Designing an antibody Fv against a lipoyl-binding domain-containing protein

The target is a lipoyl-binding domain-containing protein from Actinomycetes: MTVEIKIPQLGVTMTEGEITEWLVEDGASVTEGEPIYNLATDKTETEIESPGTGTLEIVGEIETTYEVGTVVGRIRQ

The starting Fv, with VH and VL each numbered sequentially: VH: EVTLKESGPALVKPTQTLTLTCTFSGFSLDSKIVGVGWIRQPPGKALEWLANIKGDDDKYYNPSLKNRLTISKDTSKNQVVLTMTNMDPVDTATYYCARPLLGYFAVWGQGTMVTVSS VL: DIQMTQSPSSLSASVGDRVTITCLASEDIDNWLAWYQQKPGKAPKLLIYAAKKLKSGVPSRFSGSGSGTDYTLTISSLQPEDFATYYCQQAYSDSLTFGGGTKVEIK

In silico complex, binder last:
């Protein structure tokens, strides 16, 4: 079973964000609620938490801007 | 991969206008989150910020130099252009373009040396 | 403009030493502070942003601390590759300013 990691809408006017850092390695085990990446907007940078428990698959690249809703990773199982 | 590269003349005469181009790849300059900025460094001296432009065309200039600087972008060519008027020998420096995010420059070009002399 | 005052302007230290570099802002910058490393002939490299967040790929011997107007870069155990000039930079205002730099010489 796979849980998608999407760029969240952190504010009503937000349309995109940039991944500045992944806080865990690709393939690492993560727990729901654990910080897994930093997301920058035009105003702030925020830690984004894992939506599930399992093995992290990283798809999104650092220093890359993504639209809200873009899949940037997955949690396996 | 994000990259930036400066281009322009290596030698400029006093009073002339300097035009520098930053050509970048690995991102598009079409959002209000990211930008391109210019920083210079005279030989053996500290870094000095010049200007930033963001994808929404917001522009920010060093107040001490604002009357001499113009920054613009051509999104279709992935280029940012800086002009600096009335060049003087004290403006001799390495000029860098770099990618700011929230005012922090994580990716820099290699720099281009500009000498101002007769 | 927010003025950034670095100290010392230069220092000499041995491999393995703990090195501390100070940056003083002329007004409160609320942790909007970056540290850069620059080696001769090279562009600066971002080490730390938001006063204490370590950029990916930067060794953990580098750390940032401080708040308000007073900020510090620490190298816990100096390595030969850390021989460089270090700059602080505030991102609090729309007019970005750098410190004067600190040259670290290994001796």
């Amino acid at each position: 079973m796979t849980v998608e990691i999407k760029i969240p809408q952190l504010g009503v006017t937000m349309t995109e964000g940039e991944i500045t850092e992944w806080l865990v390695e690709d393939g690492a085990s993560v727990t729901e609620g654990e910080p897994i990446y930093n997301l920058a907007t035009d105003k702030t940078e925020t830690e984004i938490e894992s939506p599930g428990t399992g093995t992290l698959e990283i798809v999104g690249e650092i220093e890359t801007t993504y639209e809200v809703g873009t899949v940037v990773g997955r949690i396996r199982q | 991969e994000v990259t930036l590269k400066e281009s322009g003349p290596a030698l400029v005469k006093p009073t002339q206008t300097l035009t520098l181009t930053c050509t970048f790849s690995g991102f598009s300059l079409d959002s209000k989150i990211v930008g391109v900025g210019w920083i210079r460094q005279p030989p053996g001296k500290a870094l000095e910020w010049l200007a930033n432009i963001k994808g929404d065309d917001d522009k920010y200039y060093n107040p001490s130099l604002k009357n001499r600087l113009t920054i613009s972008k051509d999104t279709s060519k992935n280029q940012v252009v800086l002009t600096m008027t009335n060049m003087d020998p004290v403006d001799t420096a390495t000029y860098y373009c770099a990618r700011p995010l929230l005012g922090y420059f994580a990716v820099w070009g290699q720099g281009t040396m500009v000498t101002v002399s007769s | 403009d927010i003025q950034m005052t670095q100290s010392p302007s230069s220092l000499s230290a041995s491999v393995g030493d703990r090195v501390t570099i100070t940056c003083l802002a002329s007004e409160d910058i609320d942790n909007w502070l970056a540290w850069y490393q620059q080696k001769p002939g090279k562009a600066p490299k971002l080490l730390i942003y938001a006063a204490k967040k370590l950029k990916s790929g930067v060794p953990s011997r580098f750390s940032g601390s401080g708040s308000g107007t007073d900020y510090t870069l620490t190298i816990s155990s100096l390595q030969p590759e850390d021989f460089a000039t270090y700059y602080c930079q505030q991102a609090y205002s729309d007019s970005l300013t750098f410190g004067g730099g600190t040259k670290v010489e290994i001796k």

All structures and outcomes here come from computation rather than measurement.

1. VH Ser31 hydrogen-bonds to target Glu16, VH Leu101 touches target Glu18 and Ala40, and VH Leu102 and VL Tyr49 meet target Glu45. What happens with arginine in place of Ser31, phenylalanine in place of Leu102, and isoleucine in place of both Leu101 and Tyr49? Result: The modelled interface deteriorates sharply. No reliable binding position emerges, so no single substitution can be blamed.

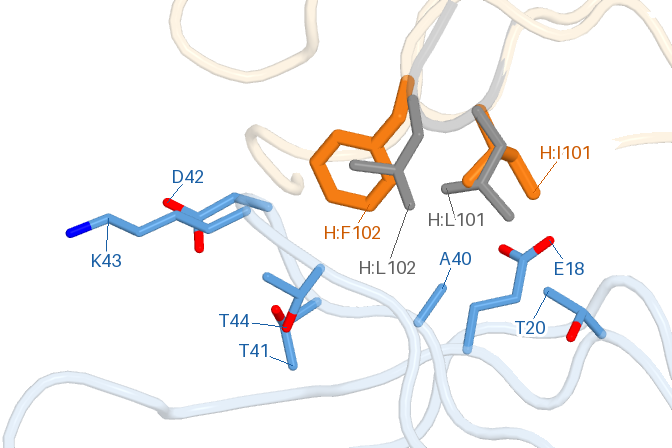
VH Phe102 and Ile101 overlaid on the earlier pose near target Ala40 and Lys43, with old side chains gray, new ones orange and target residues blue. The close-ups each come from a single predicted structure, whose polar contacts are dashed; the text goes by what most predictions agree on, which may be fewer bonds.

2. VH Ile33 rests against target Glu16, Gly17, Thr41 and Asp42, and VH Leu102 against target Lys43 through Glu45. How do leucine in place of Ile33 and arginine in place of Leu102 fare? Result: The variant scores far below the start. Its placement is uncertain; perhaps arginine's charged tip suits a packing site poorly.

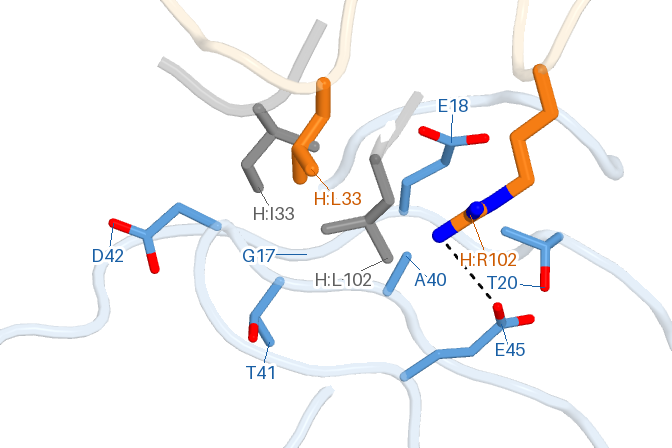
VH Leu33 and Arg102 with target Gly17, Thr41 and Glu45.

3. VH Tyr104 has no lasting contact, VH Ala106 grazes target Glu63, and VL Lys55 pairs with target Glu21 and Glu63. What about arginine in place of all three, plus leucine in place of VH Ile33 beside target Thr41? Result: This is expected to help, and it becomes the running best. Arg104 forms a salt bridge with target Glu45, while Arg106 bridges target Glu21 and Glu63 and hydrogen-bonds to target Thr20's backbone. Arg55 keeps only target Glu63, and Leu33 trades target Asp42 for Glu18 and Thr65. The added positive charge probably complements this acidic surface.

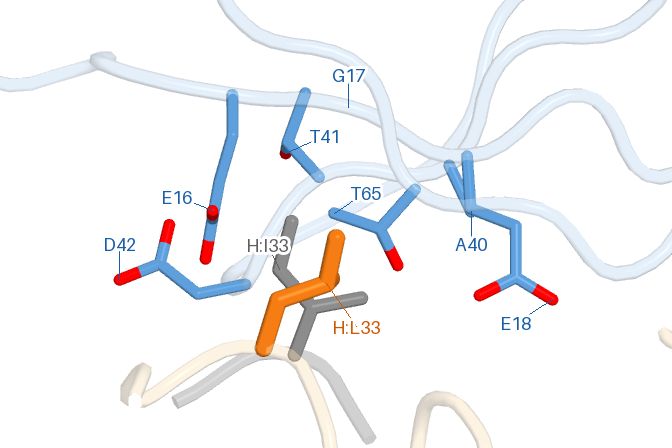
VH Leu33 among target Glu16, Glu18, Thr41 and Thr65.

4. VH Val34 grazes target Glu18, VH Arg99 pairs with it, VH Arg106 bridges target Glu21 and Glu63, and VL Tyr49 hydrogen-bonds to target Thr20. What follows from serine in place of Val34, asparagine in place of Arg99, and histidine in place of Arg106 and Tyr49? Result: These are predicted to diminish binding greatly, leaving no dependable arrangement. Asparagine and mostly neutral histidine probably cannot replace the salt bridges.

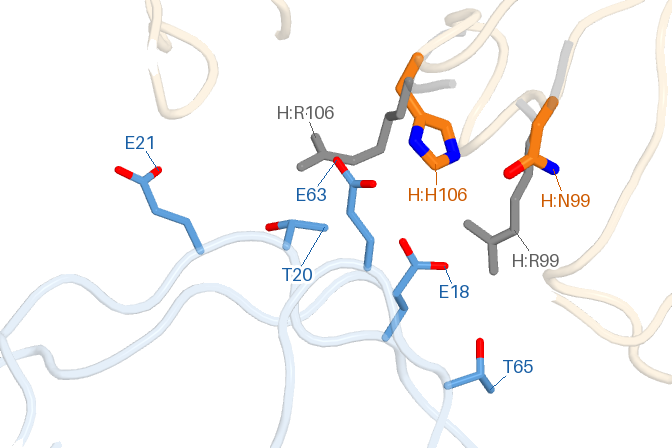
VH His106 and Asn99 with target Glu18, Glu21 and Glu63.

5. VH Arg104 pairs with target Glu45, and VH Arg106 with target Glu21 and Glu63. What does restoring tyrosine in place of Arg104 and alanine in place of Arg106 do? Result: The variant comes out far behind in the prediction and cannot be placed with confidence. At least one of these arginines appears important to the running best.

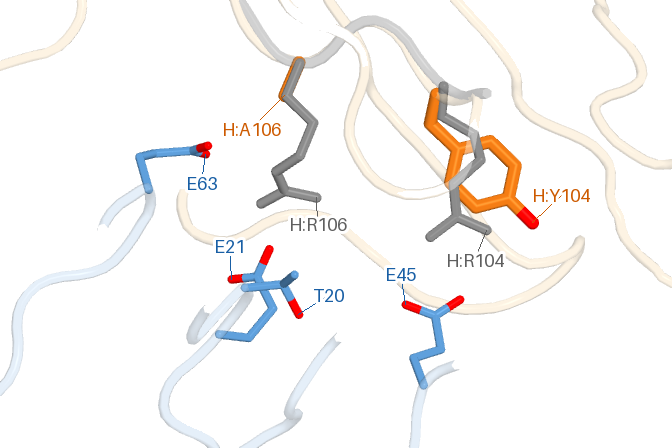
VH Ala106 and Tyr104 overlaid on the earlier pose near target Glu21, Glu45 and Glu63.

6. VL Arg55 pairs with target Glu63, and VL Ser56 makes a backbone hydrogen bond to target Glu21. What comes of lysine in place of Arg55 and proline in place of Ser56? Result: The pair is expected to hurt. Lysine keeps the salt bridge, but proline merely leans on target Glu21. Proline has no backbone amide hydrogen to donate, which may explain the setback.

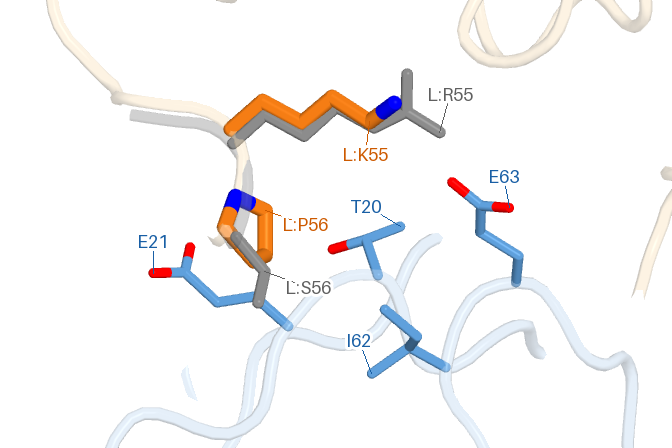
VL Pro56 and Lys55 beside target Glu21 and Glu63.

7. VH Ser31 hydrogen-bonds to target Glu16, and VL Lys53 pairs with target Glu47. How about tyrosine in place of Ser31 and glutamine in place of Lys53? Result: The variant scores below the running best. Tyrosine lies against target Glu16, Thr65 and Glu67, glutamine finds no steady partner, and VH Lys32 releases target Asp42. The new packing probably fails to repay two lost salt bridges.

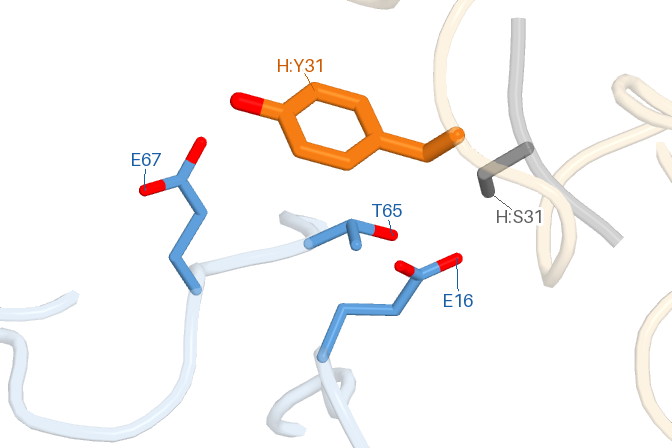
VH Tyr31 with target Glu16, Thr65 and Glu67.

8. VH Ser31 bonds to target Glu16, while VH Leu33 covers target Glu16 through Glu18, Thr41 and Thr65. What happens with histidine in place of Ser31 and glycine in place of Leu33? Result: The modelled interface deteriorates severely. No trustworthy geometry remains, plausibly because glycine has no side chain to fill the space leucine leaves.

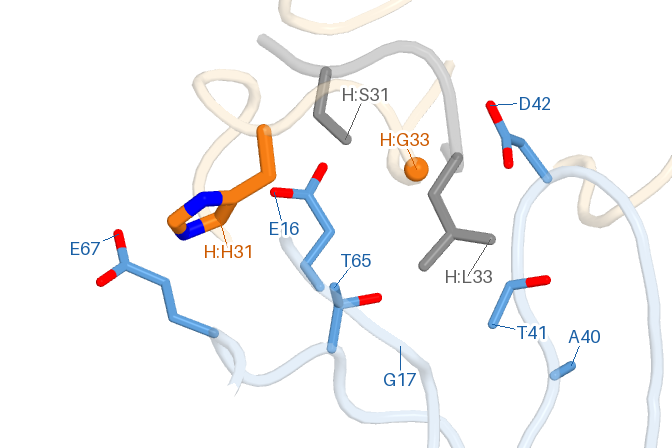
VH Gly33 and His31 near target Glu16, Gly17 and Thr41.

9. VH Ser31 and Arg104 engage target Glu16 and Glu45; VL Arg55 and Ser56 engage target Glu63 and Glu21. What about threonine in place of Ser31, asparagine in place of Arg104, tyrosine in place of Arg55 and methionine in place of Ser56? Result: The set is expected to hurt badly, and its docking is unresolved. Removing two positive charges may contribute.

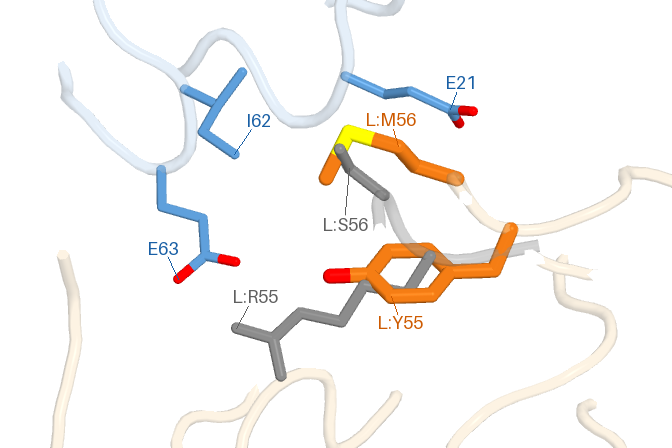
VL Met56 and Tyr55 near target Glu21, Ile62 and Glu63.

10. VH Pro100 makes no stable contact, and VL Trp32 only brushes target Lys43. What is the effect of valine in place of Pro100 and lysine in place of Trp32? Result: The modelled interface improves, giving a new running best. Neither new residue holds the target steadily, but VH Arg99 gains a salt bridge to target Glu63 and a hydrogen bond to its backbone. Removing proline may let the loop adjust, although neither substitution is tested alone.

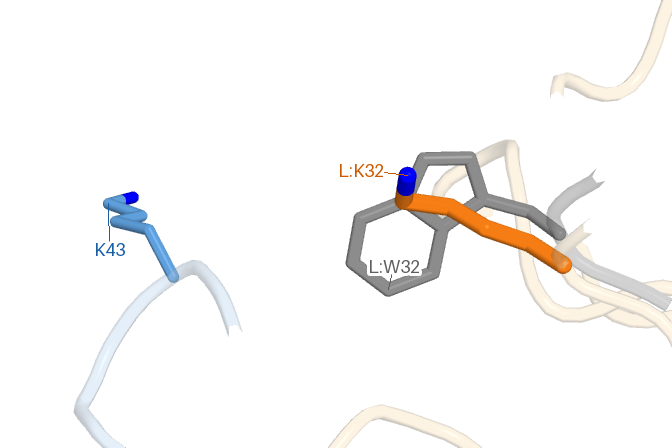
VL Lys32 with target Lys43.

11. VH Leu101 touches target Glu18 and Ala40, VH Arg106 and VL Tyr49 both meet target Thr20 and Glu21, and VL Ala50 skims target Glu45. How do valine in place of Leu101, lysine in place of Arg106, phenylalanine in place of Tyr49 and leucine in place of Ala50 fare? Result: They score far below the running best, without a credible binding position. Charge is preserved, so altered shape or lost hydrogen bonds may be responsible.

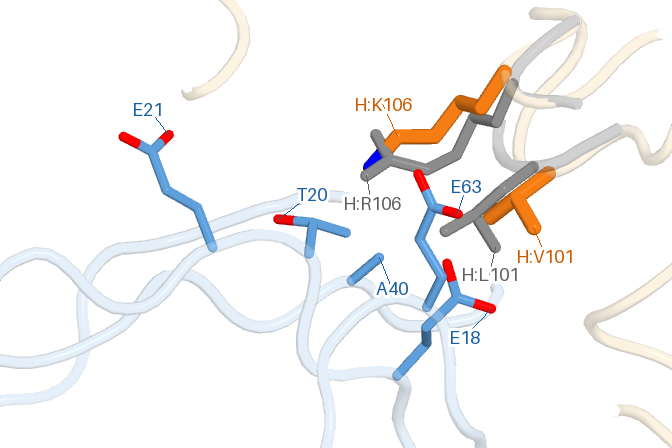
VH Lys106 and Val101 with target Glu18, Glu21, Ala40 and Glu63.

12. VH Arg104 and Arg106 still hold target Glu45, Glu21 and Glu63. In this newer background, what do tyrosine in place of Arg104 and alanine in place of Arg106 do? Result: The variant comes out behind in the prediction, less drastically than variant 5. Both positions lose their salt bridges, and VH Arg99 loses its bridge to target Glu63. Variant 10's substitutions may cushion the loss.

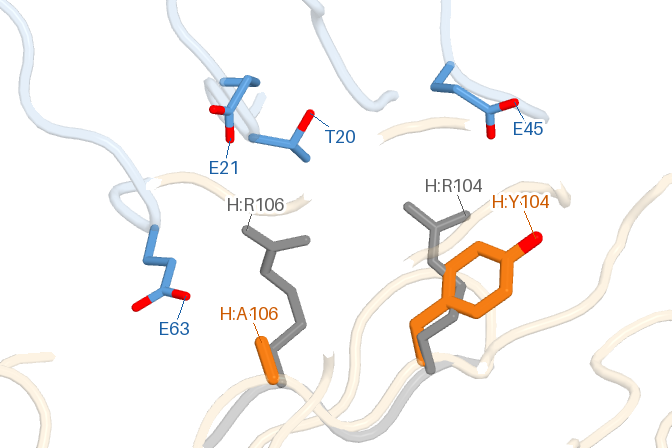
VH Ala106 and Tyr104 with target Thr20, Glu21, Glu45 and Glu63.

13. VH Leu33 contacts target Glu16, Gly17, Thr41 and Asp42, and VH Val107 touches target Glu63. What about valine in place of Leu33 and leucine in place of Val107? Result: The prediction hardly moves, and the running best stays. Val33 retains target Glu16 and Thr41, and Leu107 retains target Glu63, suggesting that both sites tolerate modest changes in aliphatic size.

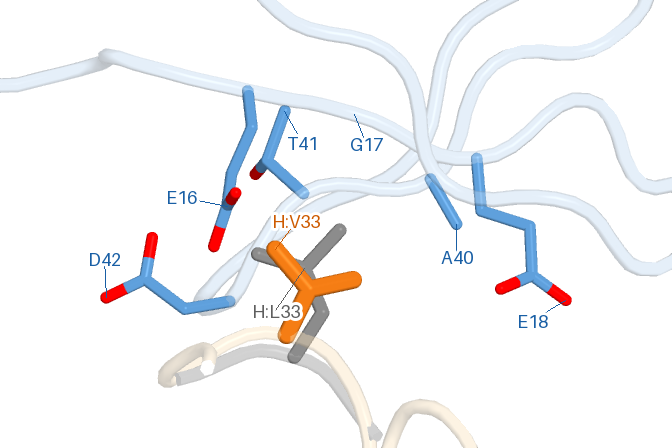
VH Val33 near target Glu16, Gly17, Thr41 and Asp42.

14. VH Arg99 bridges target Glu18 and Glu63, and VH Arg104 pairs with target Glu45. What follows from lysine in place of Arg99 and tyrosine in place of Arg104? Result: The variant scores about level and is not kept. Lysine preserves both bridges, while tyrosine only brushes target Glu45. Set beside variant 12, this suggests that VH Arg106 matters more than Arg104.

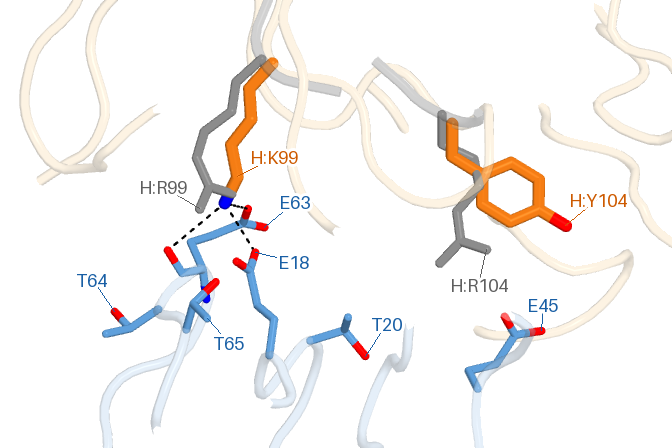
VH Lys99 and Tyr104 with target Glu18, Glu45 and Glu63.

15. VH Leu102 sits against target Ala40, Lys43 and Glu45, and VH Arg106 against target Thr20, Glu21 and Glu63. What happens with phenylalanine in place of Leu102 and serine in place of Arg106? Result: The pair is predicted to diminish binding greatly, with no convincing complex. Serine cannot form salt bridges and the ring may crowd its site; either could explain this.

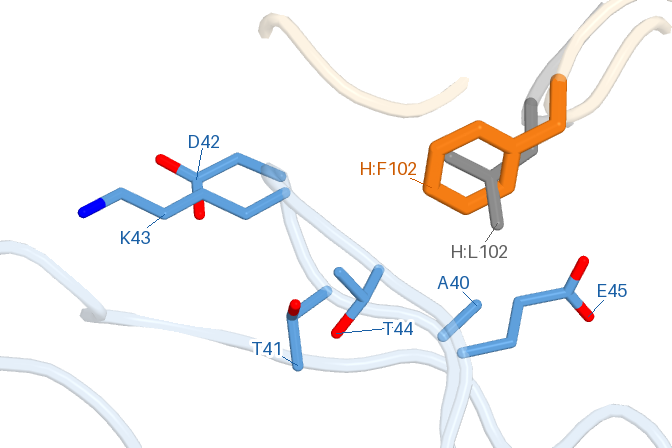
VH Phe102 near target Ala40, Lys43 and Glu45.

The overall best is variant 10, which also carries variant 3's substitutions. It comes out far ahead of the start in the prediction, with a moderately confident interface: VH: EVTLKESGPALVKPTQTLTLTCTFSGFSLDSKLVGVGWIRQPPGKALEWLANIKGDDDKYYNPSLKNRLTISKDTSKNQVVLTMTNMDPVDTATYYCARVLLGRFRVWGQGTMVTVSS VL: DIQMTQSPSSLSASVGDRVTITCLASEDIDNKLAWYQQKPGKAPKLLIYAAKKLRSGVPSRFSGSGSGTDYTLTISSLQPEDFATYYCQQAYSDSLTFGGGTKVEIK

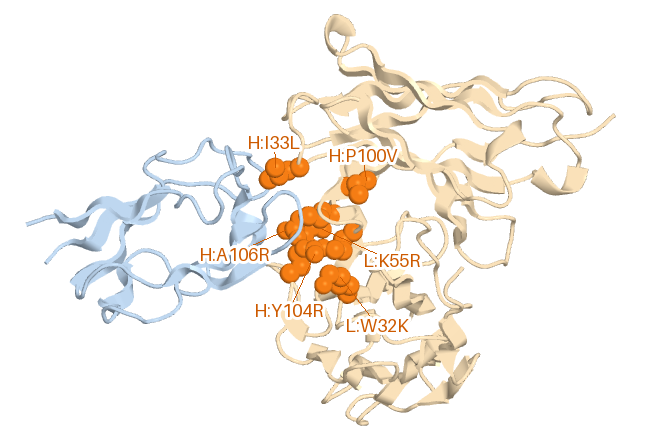
The final complex, with the target pale blue, the binder pale orange and side chains that differ from the start as orange spheres.

The predictions favor positive side chains placed to reach the target's glutamates. The strongest case is VH Arg106, spanning target Glu21 and Glu63. Arginine or lysine at VH 99 serves target Glu18 and Glu63, while VL Lys53 and Arg55 meet target Glu47 and Glu63. VH Arg104 seems more dispensable.

They also favor aliphatic packing, with leucine or valine at VH 33 and 107 and leucine retained at VH 101 and 102, alongside hydrogen bonds from VH Ser31 and VL Tyr49 and Ser56. They argue against removing several salt bridges together, and against glycine at VH 33, phenylalanine or arginine at VH 102, and proline at VL 56, although each of these is tested only alongside other substitutions.